# Shaping a nanobody against an archaeal cytidylate kinase

The starting design is a 121-residue nanobody that sits on a mostly helical surface of cytidylate kinase from a Candidatus Lokiarchaeota archaeon.

Target sequence: MNLVITIAGAHGTGKTTIGKKLSEHFGLQYNSAGQIFRKMAQEQDMTCSEFNEYACDNPEIDKDIDNRTKNLAKTGNVVLDGTLSAWLTHDISTINILFTTPLEIRIERIAERDKLDLDKAKEETLEREQLEKNRFKELYNINITDYSIYDIIINTHTFDINSIMNILITAIEEIKDNNDSNNK

Starting nanobody: QVQLQESGGGLEQPGGSLRLSCATSGVSLSSLLPGWYRQAPGKQRELVATFITRREIEYADFVEGRFTISRDNAKNTVYLQMNGLRPEDTAVYYCHAYHLRLAISEITHYWGQGTQVTVSS

Numbering runs sequentially along each chain, not by an antibody scheme. The binder's CDR3 loop supplies most of the interface. Its Leu100 and Leu102 rest against the target helix bearing Glu132 and Arg135, its Arg101 forms a salt bridge with target Asp62, and its Ile104 lies against target Phe37. CDR1 meets target Cys56 and Asp57.

All structures and changes in binding described here are predictions, not measurements. Each candidate is built from, and compared with, the best design so far.

## Y98T + L102F

Q: What follows when binder Tyr98 becomes threonine and Leu102 becomes phenylalanine?

A: The candidate ranks worse and is dropped. Tyr98 lay against target Leu131, and Leu102 against target Glu132, Arg135, Phe136 and Tyr140. The new complex cannot be modelled reliably, and neither change can be blamed alone.

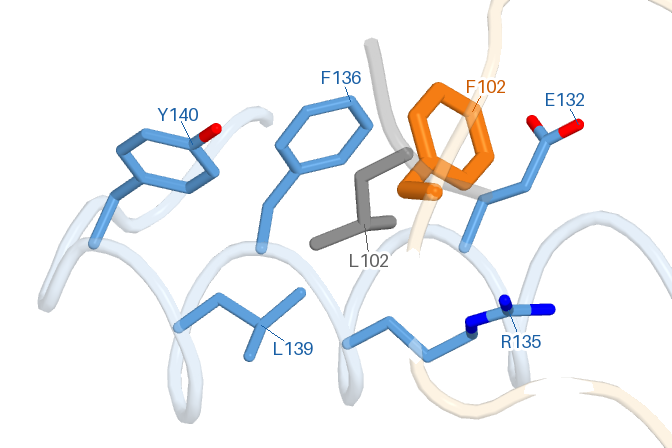
L102F near target Arg135, Phe136 and Tyr140, with the old side chain gray, the new one orange and target residues blue. These views use one predicted model apiece and draw its polar contacts as dashes; the text follows the consensus of the predictions, so the two can differ.

## L102W

Q: How does tryptophan fare in place of binder Leu102?

A: It is disfavored by the calculation, so leucine stays. No dependable placement emerges. The large indole may fit poorly among target Arg135, Phe136 and Tyr140, but that is an inference.

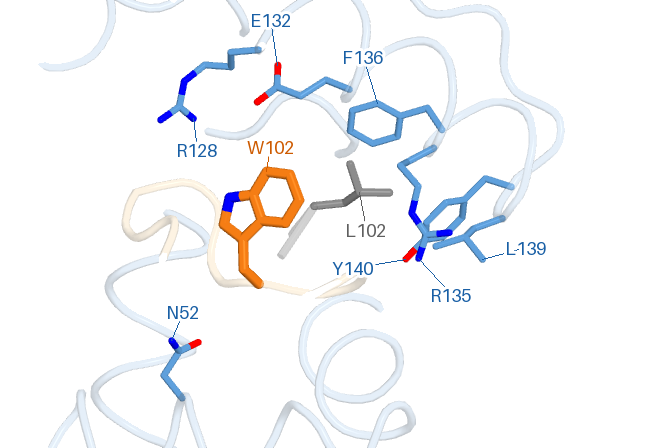
L102W laid onto the earlier design's pose, near target Glu132, Arg135, Phe136 and Tyr140.

## L33Y + I104T

Q: What if binder Leu33 becomes tyrosine and Ile104 becomes threonine?

A: This is a far better predicted binder, and both changes are kept. Leu33 only grazed target Arg135, whereas the longer, hydroxyl-bearing Tyr33 hydrogen-bonds to target Arg135 and Glu138. Thr104 retains the contact with target Phe37 but gives up those with Ala33 and Gly34. The tyrosine's reach plausibly helps, though this candidate cannot separate the two contributions.

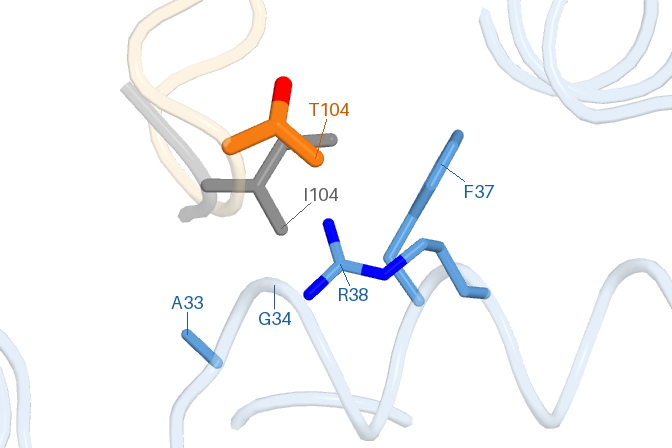
I104T beside target Ala33, Gly34, Phe37 and Arg38.

## T104S

Q: What is the effect of serine in place of binder Thr104?

A: It is predicted to be strongly deleterious, and threonine remains. Thr104 rests on target Phe37, while serine makes no lasting target contact. Both have a hydroxyl, so the missing methyl group probably matters against the aromatic ring.

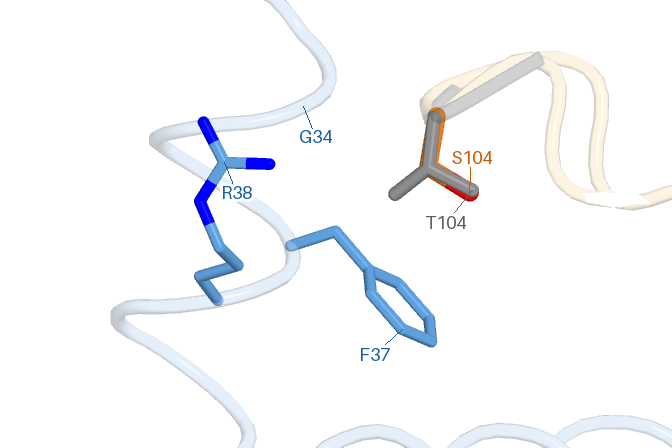
T104S beside target Gly34, Phe37 and Arg38.

## S105N + I107K

Q: How does the binder respond to asparagine at 105 with lysine at 107?

A: It ranks far worse, and neither is kept. Ser105 hydrogen-bonded to target Glu132 and, through its backbone, Arg128, which Ile107 also touched. The binder now shifts, and Asn105 bonds to target Thr83. Lys107 pairs with target Glu132 but brings positive charge close to Arg128, a repulsion that may offset the new salt bridge.

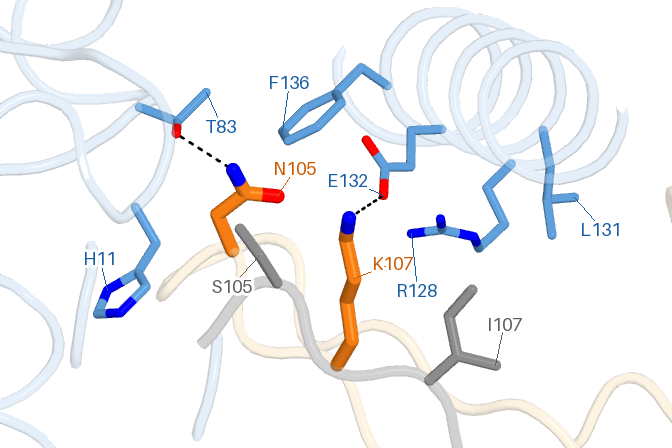
S105N + I107K among target His11, Thr83, Arg128 and Glu132.

## L102I + Y110S

Q: What comes of changing binder Leu102 to isoleucine and Tyr110 to serine?

A: The pair is computed to be highly unfavorable and is discarded. Leu102 nestled against target Glu132, Arg135 and Phe136, while Tyr110 only brushed target Asn52 and Glu53. With no trustworthy model of the new complex, contacts cannot explain the loss.

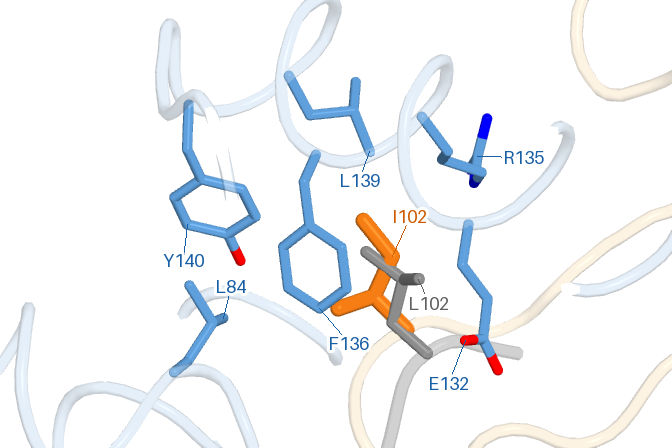
L102I near target Glu132, Arg135 and Phe136.

## L102V

Q: How does valine alone compare with binder Leu102?

A: It gives a far poorer predicted binder, so leucine is retained. Valine leaves target Glu132, keeps Arg135 and Phe136, and adds Leu84, Leu139 and Tyr140. Meanwhile, backbone hydrogen bonds from binder Arg54 to target Glu138 and from binder Leu100 to target Arg135 disappear. The shorter, beta-branched side chain may settle in at its neighbors' expense.

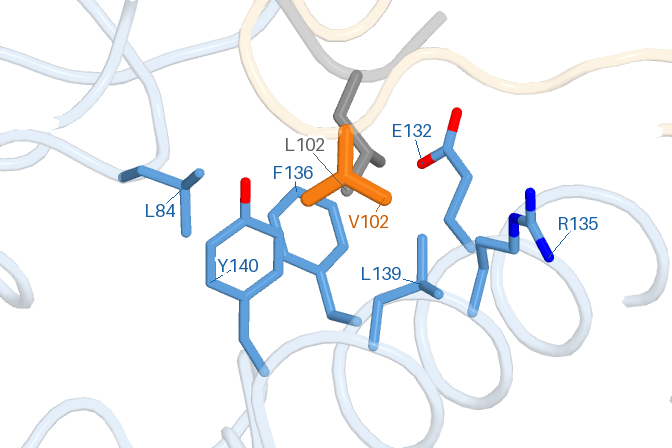
L102V among target Leu84, Arg135, Phe136, Leu139 and Tyr140.

## R101S + L102E

Q: What happens with serine for binder Arg101 and glutamate for Leu102?

A: The calculation strongly disfavors the pair, which is set aside. Arg101 touched target Phe37, hydrogen-bonded to Asn52 and paired with Asp62. The new arrangement is uncertain, but removing that salt bridge and placing a charge near target Phe136 could both be costly.

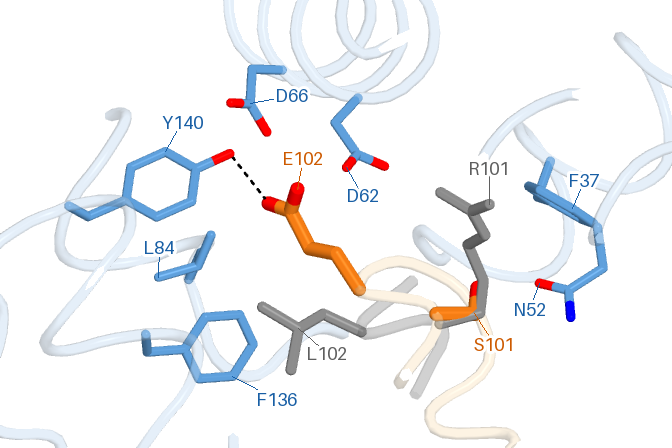
R101S + L102E with target Phe37, Asn52, Asp62, Phe136 and Tyr140.

## I52N

Q: Where does the design rank with asparagine replacing Ile52 in CDR2?

A: It ranks better, and Asn52 is carried forward. Ile52 only skimmed target Leu131 and Asn134, and the asparagine has no persistent target contact. Binder Tyr33 and Thr53 now lean on target Leu131, while Tyr33 loses its hydrogen bonds to target Arg135 and Glu138. The benefit may be indirect, as the contacts do not clearly account for it.

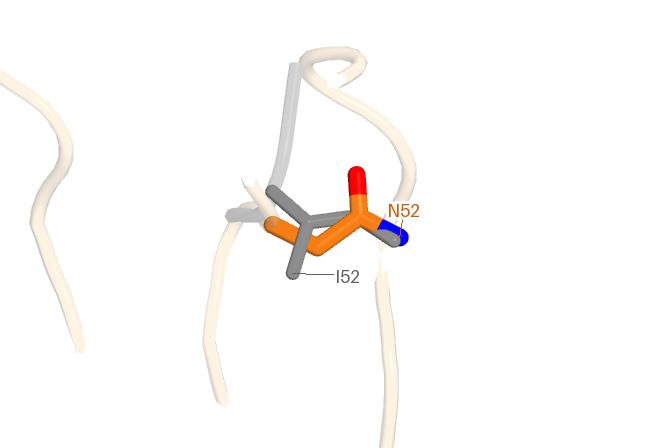
I52N with the old binder laid onto the new pose and no target residue close enough to draw.

## R101S

Q: What does serine at binder position 101 do by itself?

A: It is predicted to be deleterious, so arginine stays. Serine scarcely reaches target Phe37 and Asn52, and the salt bridge to Asp62 is gone. Binder His99 gains a hydrogen bond to target Asn52, apparently too little to replace arginine's length and charge.

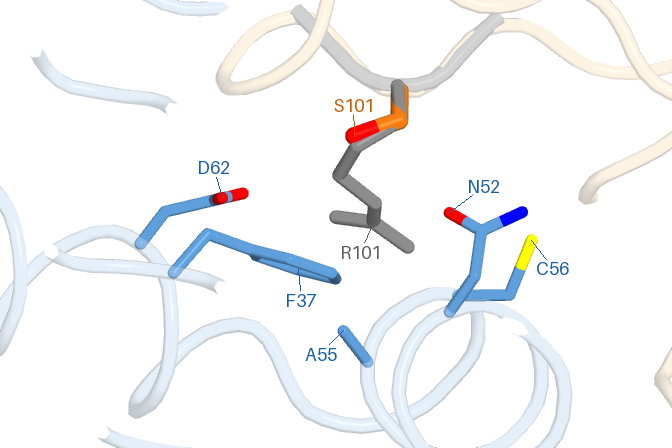
R101S near target Phe37, Asn52 and Asp62.

## R101K + I107V

Q: Suppose binder Arg101 becomes lysine and Ile107 becomes valine?

A: The candidate is a far poorer predicted binder and is not kept. Its placement is unresolved. Lysine preserves the charge but lacks the guanidinium group that may let arginine engage target Asn52 and Asp62 together. Valine shortens a side chain that touched target Arg128 and Leu131. Either change could be responsible.

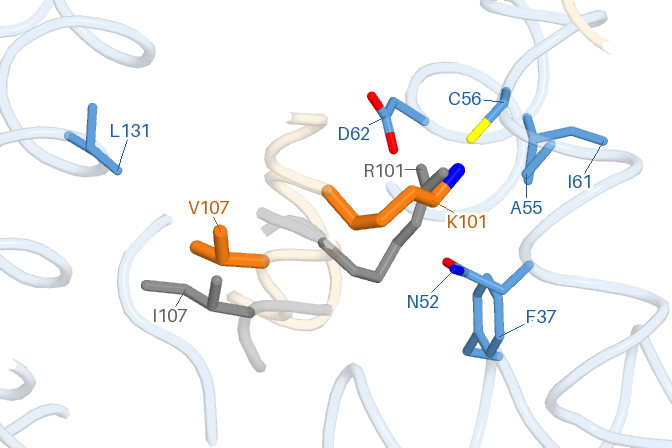
R101K + I107V with target Phe37, Asn52, Asp62 and Leu131.

## Y33H

Q: What results from exchanging binder Tyr33 for histidine?

A: The design ranks far worse, and tyrosine remains. Tyr33 lay against target Leu131, but histidine holds no stable contact, perhaps because its ring is smaller and more polar. Binder Ala103 also loses its backbone hydrogen bond to target Gly34.

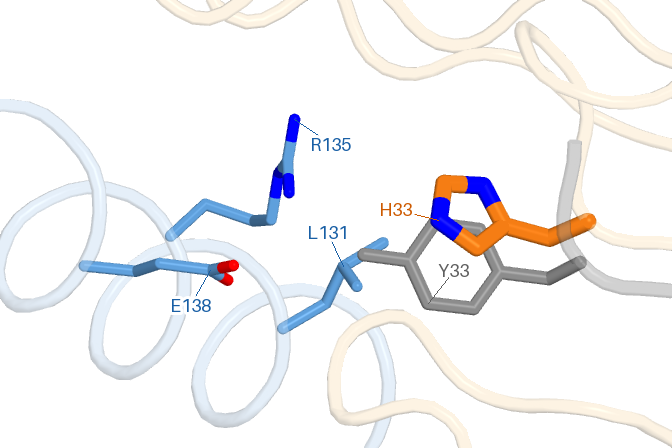
Y33H near target Leu131, Arg135 and Glu138.

## T53A

Q: How does alanine do in place of binder Thr53?

A: It is predicted to be roughly neutral and is not adopted. Alanine keeps the contact with target Leu131 and the hydrogen bond to Asn134, and also touches Gln130. That bond uses the binder's backbone, which may explain why trimming the side chain matters little.

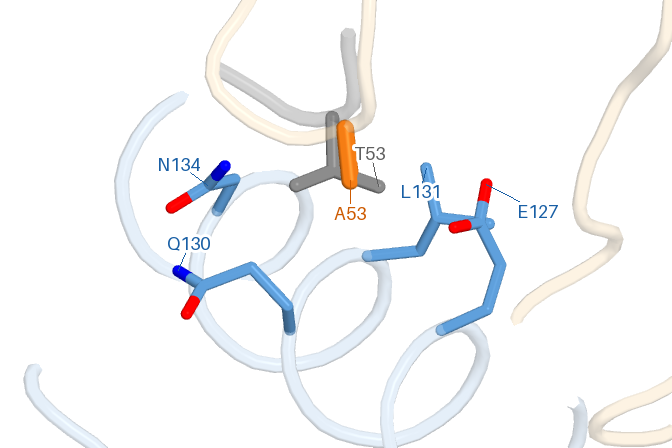
T53A beside target Glu127, Gln130, Leu131 and Asn134.

## Y98R

Q: What if binder Tyr98 becomes arginine?

A: The change is computed to be favorable and joins the best design so far. Tyrosine's contact with target Leu131 gives way to a salt bridge with Glu127. The charge pairing plausibly outweighs the accompanying loss of hydrogen bonds from binder Ser28 and Ser31 to target Asp57 and Cys56.

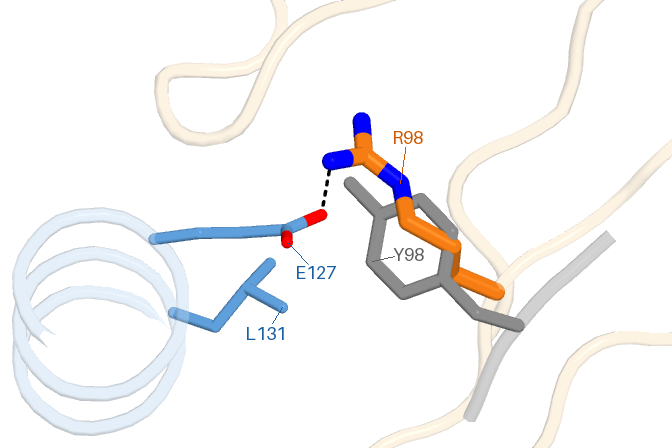
Y98R beside target Glu127 and Leu131.

## R98S + L102I

Q: How do serine at binder position 98 and isoleucine at 102 fare together?

A: They are strongly disfavored by the calculation and are dropped. Ser98 hardly reaches target Glu127, ending the salt bridge. Ile102 trades target Glu132 for Tyr140, and binder Tyr110 loses its hold on target Glu53. The damage may come from both changes.

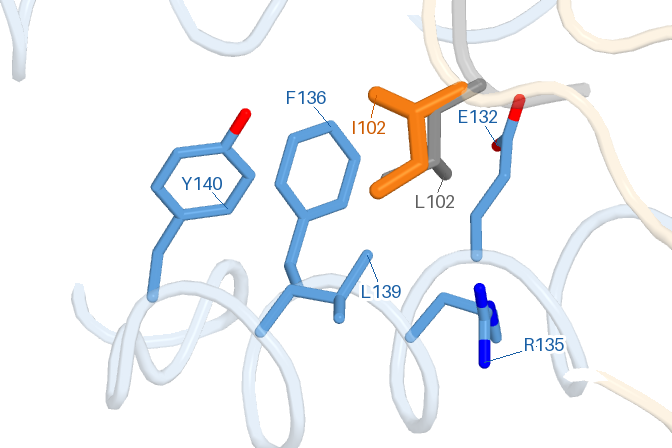
L102I among target Glu132, Arg135, Phe136 and Tyr140.

## L100N

Q: What is the outcome of replacing binder Leu100 with asparagine?

A: It is computed to be highly unfavorable, so leucine stays. Asparagine still touches target Leu131 and Arg135 and gains a backbone hydrogen bond to the latter, but loses Glu132. A polar amide is probably a poor match for target Leu131 and the hydrocarbon stems of its charged neighbors.

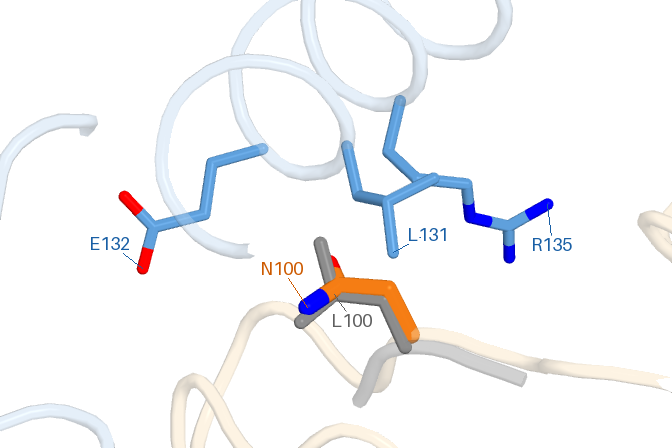
L100N against target Leu131, Glu132 and Arg135.

## R98S

Q: What happens when serine alone replaces binder Arg98?

A: The candidate ranks worse, and arginine is retained. The salt bridge with target Glu127 dwindles to a glancing contact, supporting a role for the charge pair. The larger drop with R98S + L102I suggests that isoleucine carries its own cost.

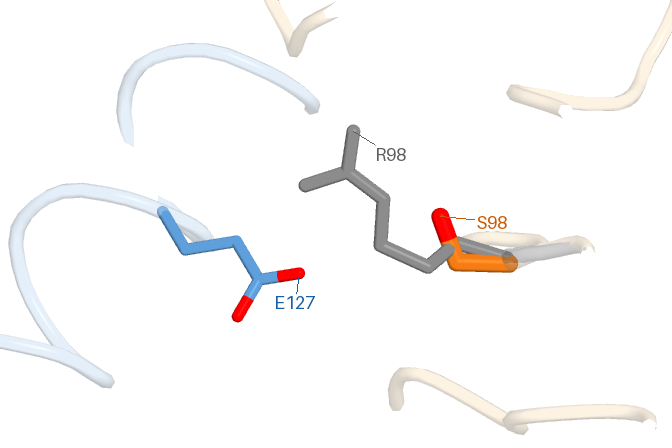
R98S beside target Glu127.

## L33Y + I52N + Y98R + I104T

The best design overall carries these four changes. It is a far better predicted binder than the start, and its interface is modelled with confidence.

Final nanobody: QVQLQESGGGLEQPGGSLRLSCATSGVSLSSLYPGWYRQAPGKQRELVATFNTRREIEYADFVEGRFTISRDNAKNTVYLQMNGLRPEDTAVYYCHARHLRLATSEITHYWGQGTQVTVSS

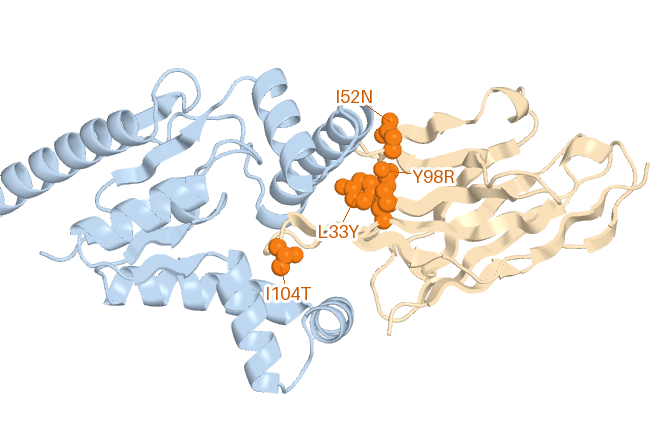
The whole final complex, with the target pale blue, the binder pale orange and side chains that differ from the start as orange spheres.

## What this target wants from a binder

The predictions favor an interface carried by CDR3, with leucines at binder positions 100 and 102 against the target helix spanning Leu131 to Phe136. They also favor long, positive side chains where acidic partners are within reach: binder Arg98 for target Glu127, and binder Arg101 for target Asp62 and nearby Asn52.

Binder position 33 does best with tyrosine, which ends up against target Leu131 and Arg135, and position 104 prefers threonine to serine beside target Phe37. In the binder's CDR2, asparagine is favored over isoleucine at 52, while 53 accepts threonine or alanine.

The calculations argue against tryptophan or valine at binder position 102, asparagine at 100, histidine at 33, and serine at 98, 101 or 104. Lysine near target Arg128 is also suspect, though it appears only alongside another change. Even a chemically conservative change can be costly to predicted binding at the center of this interface.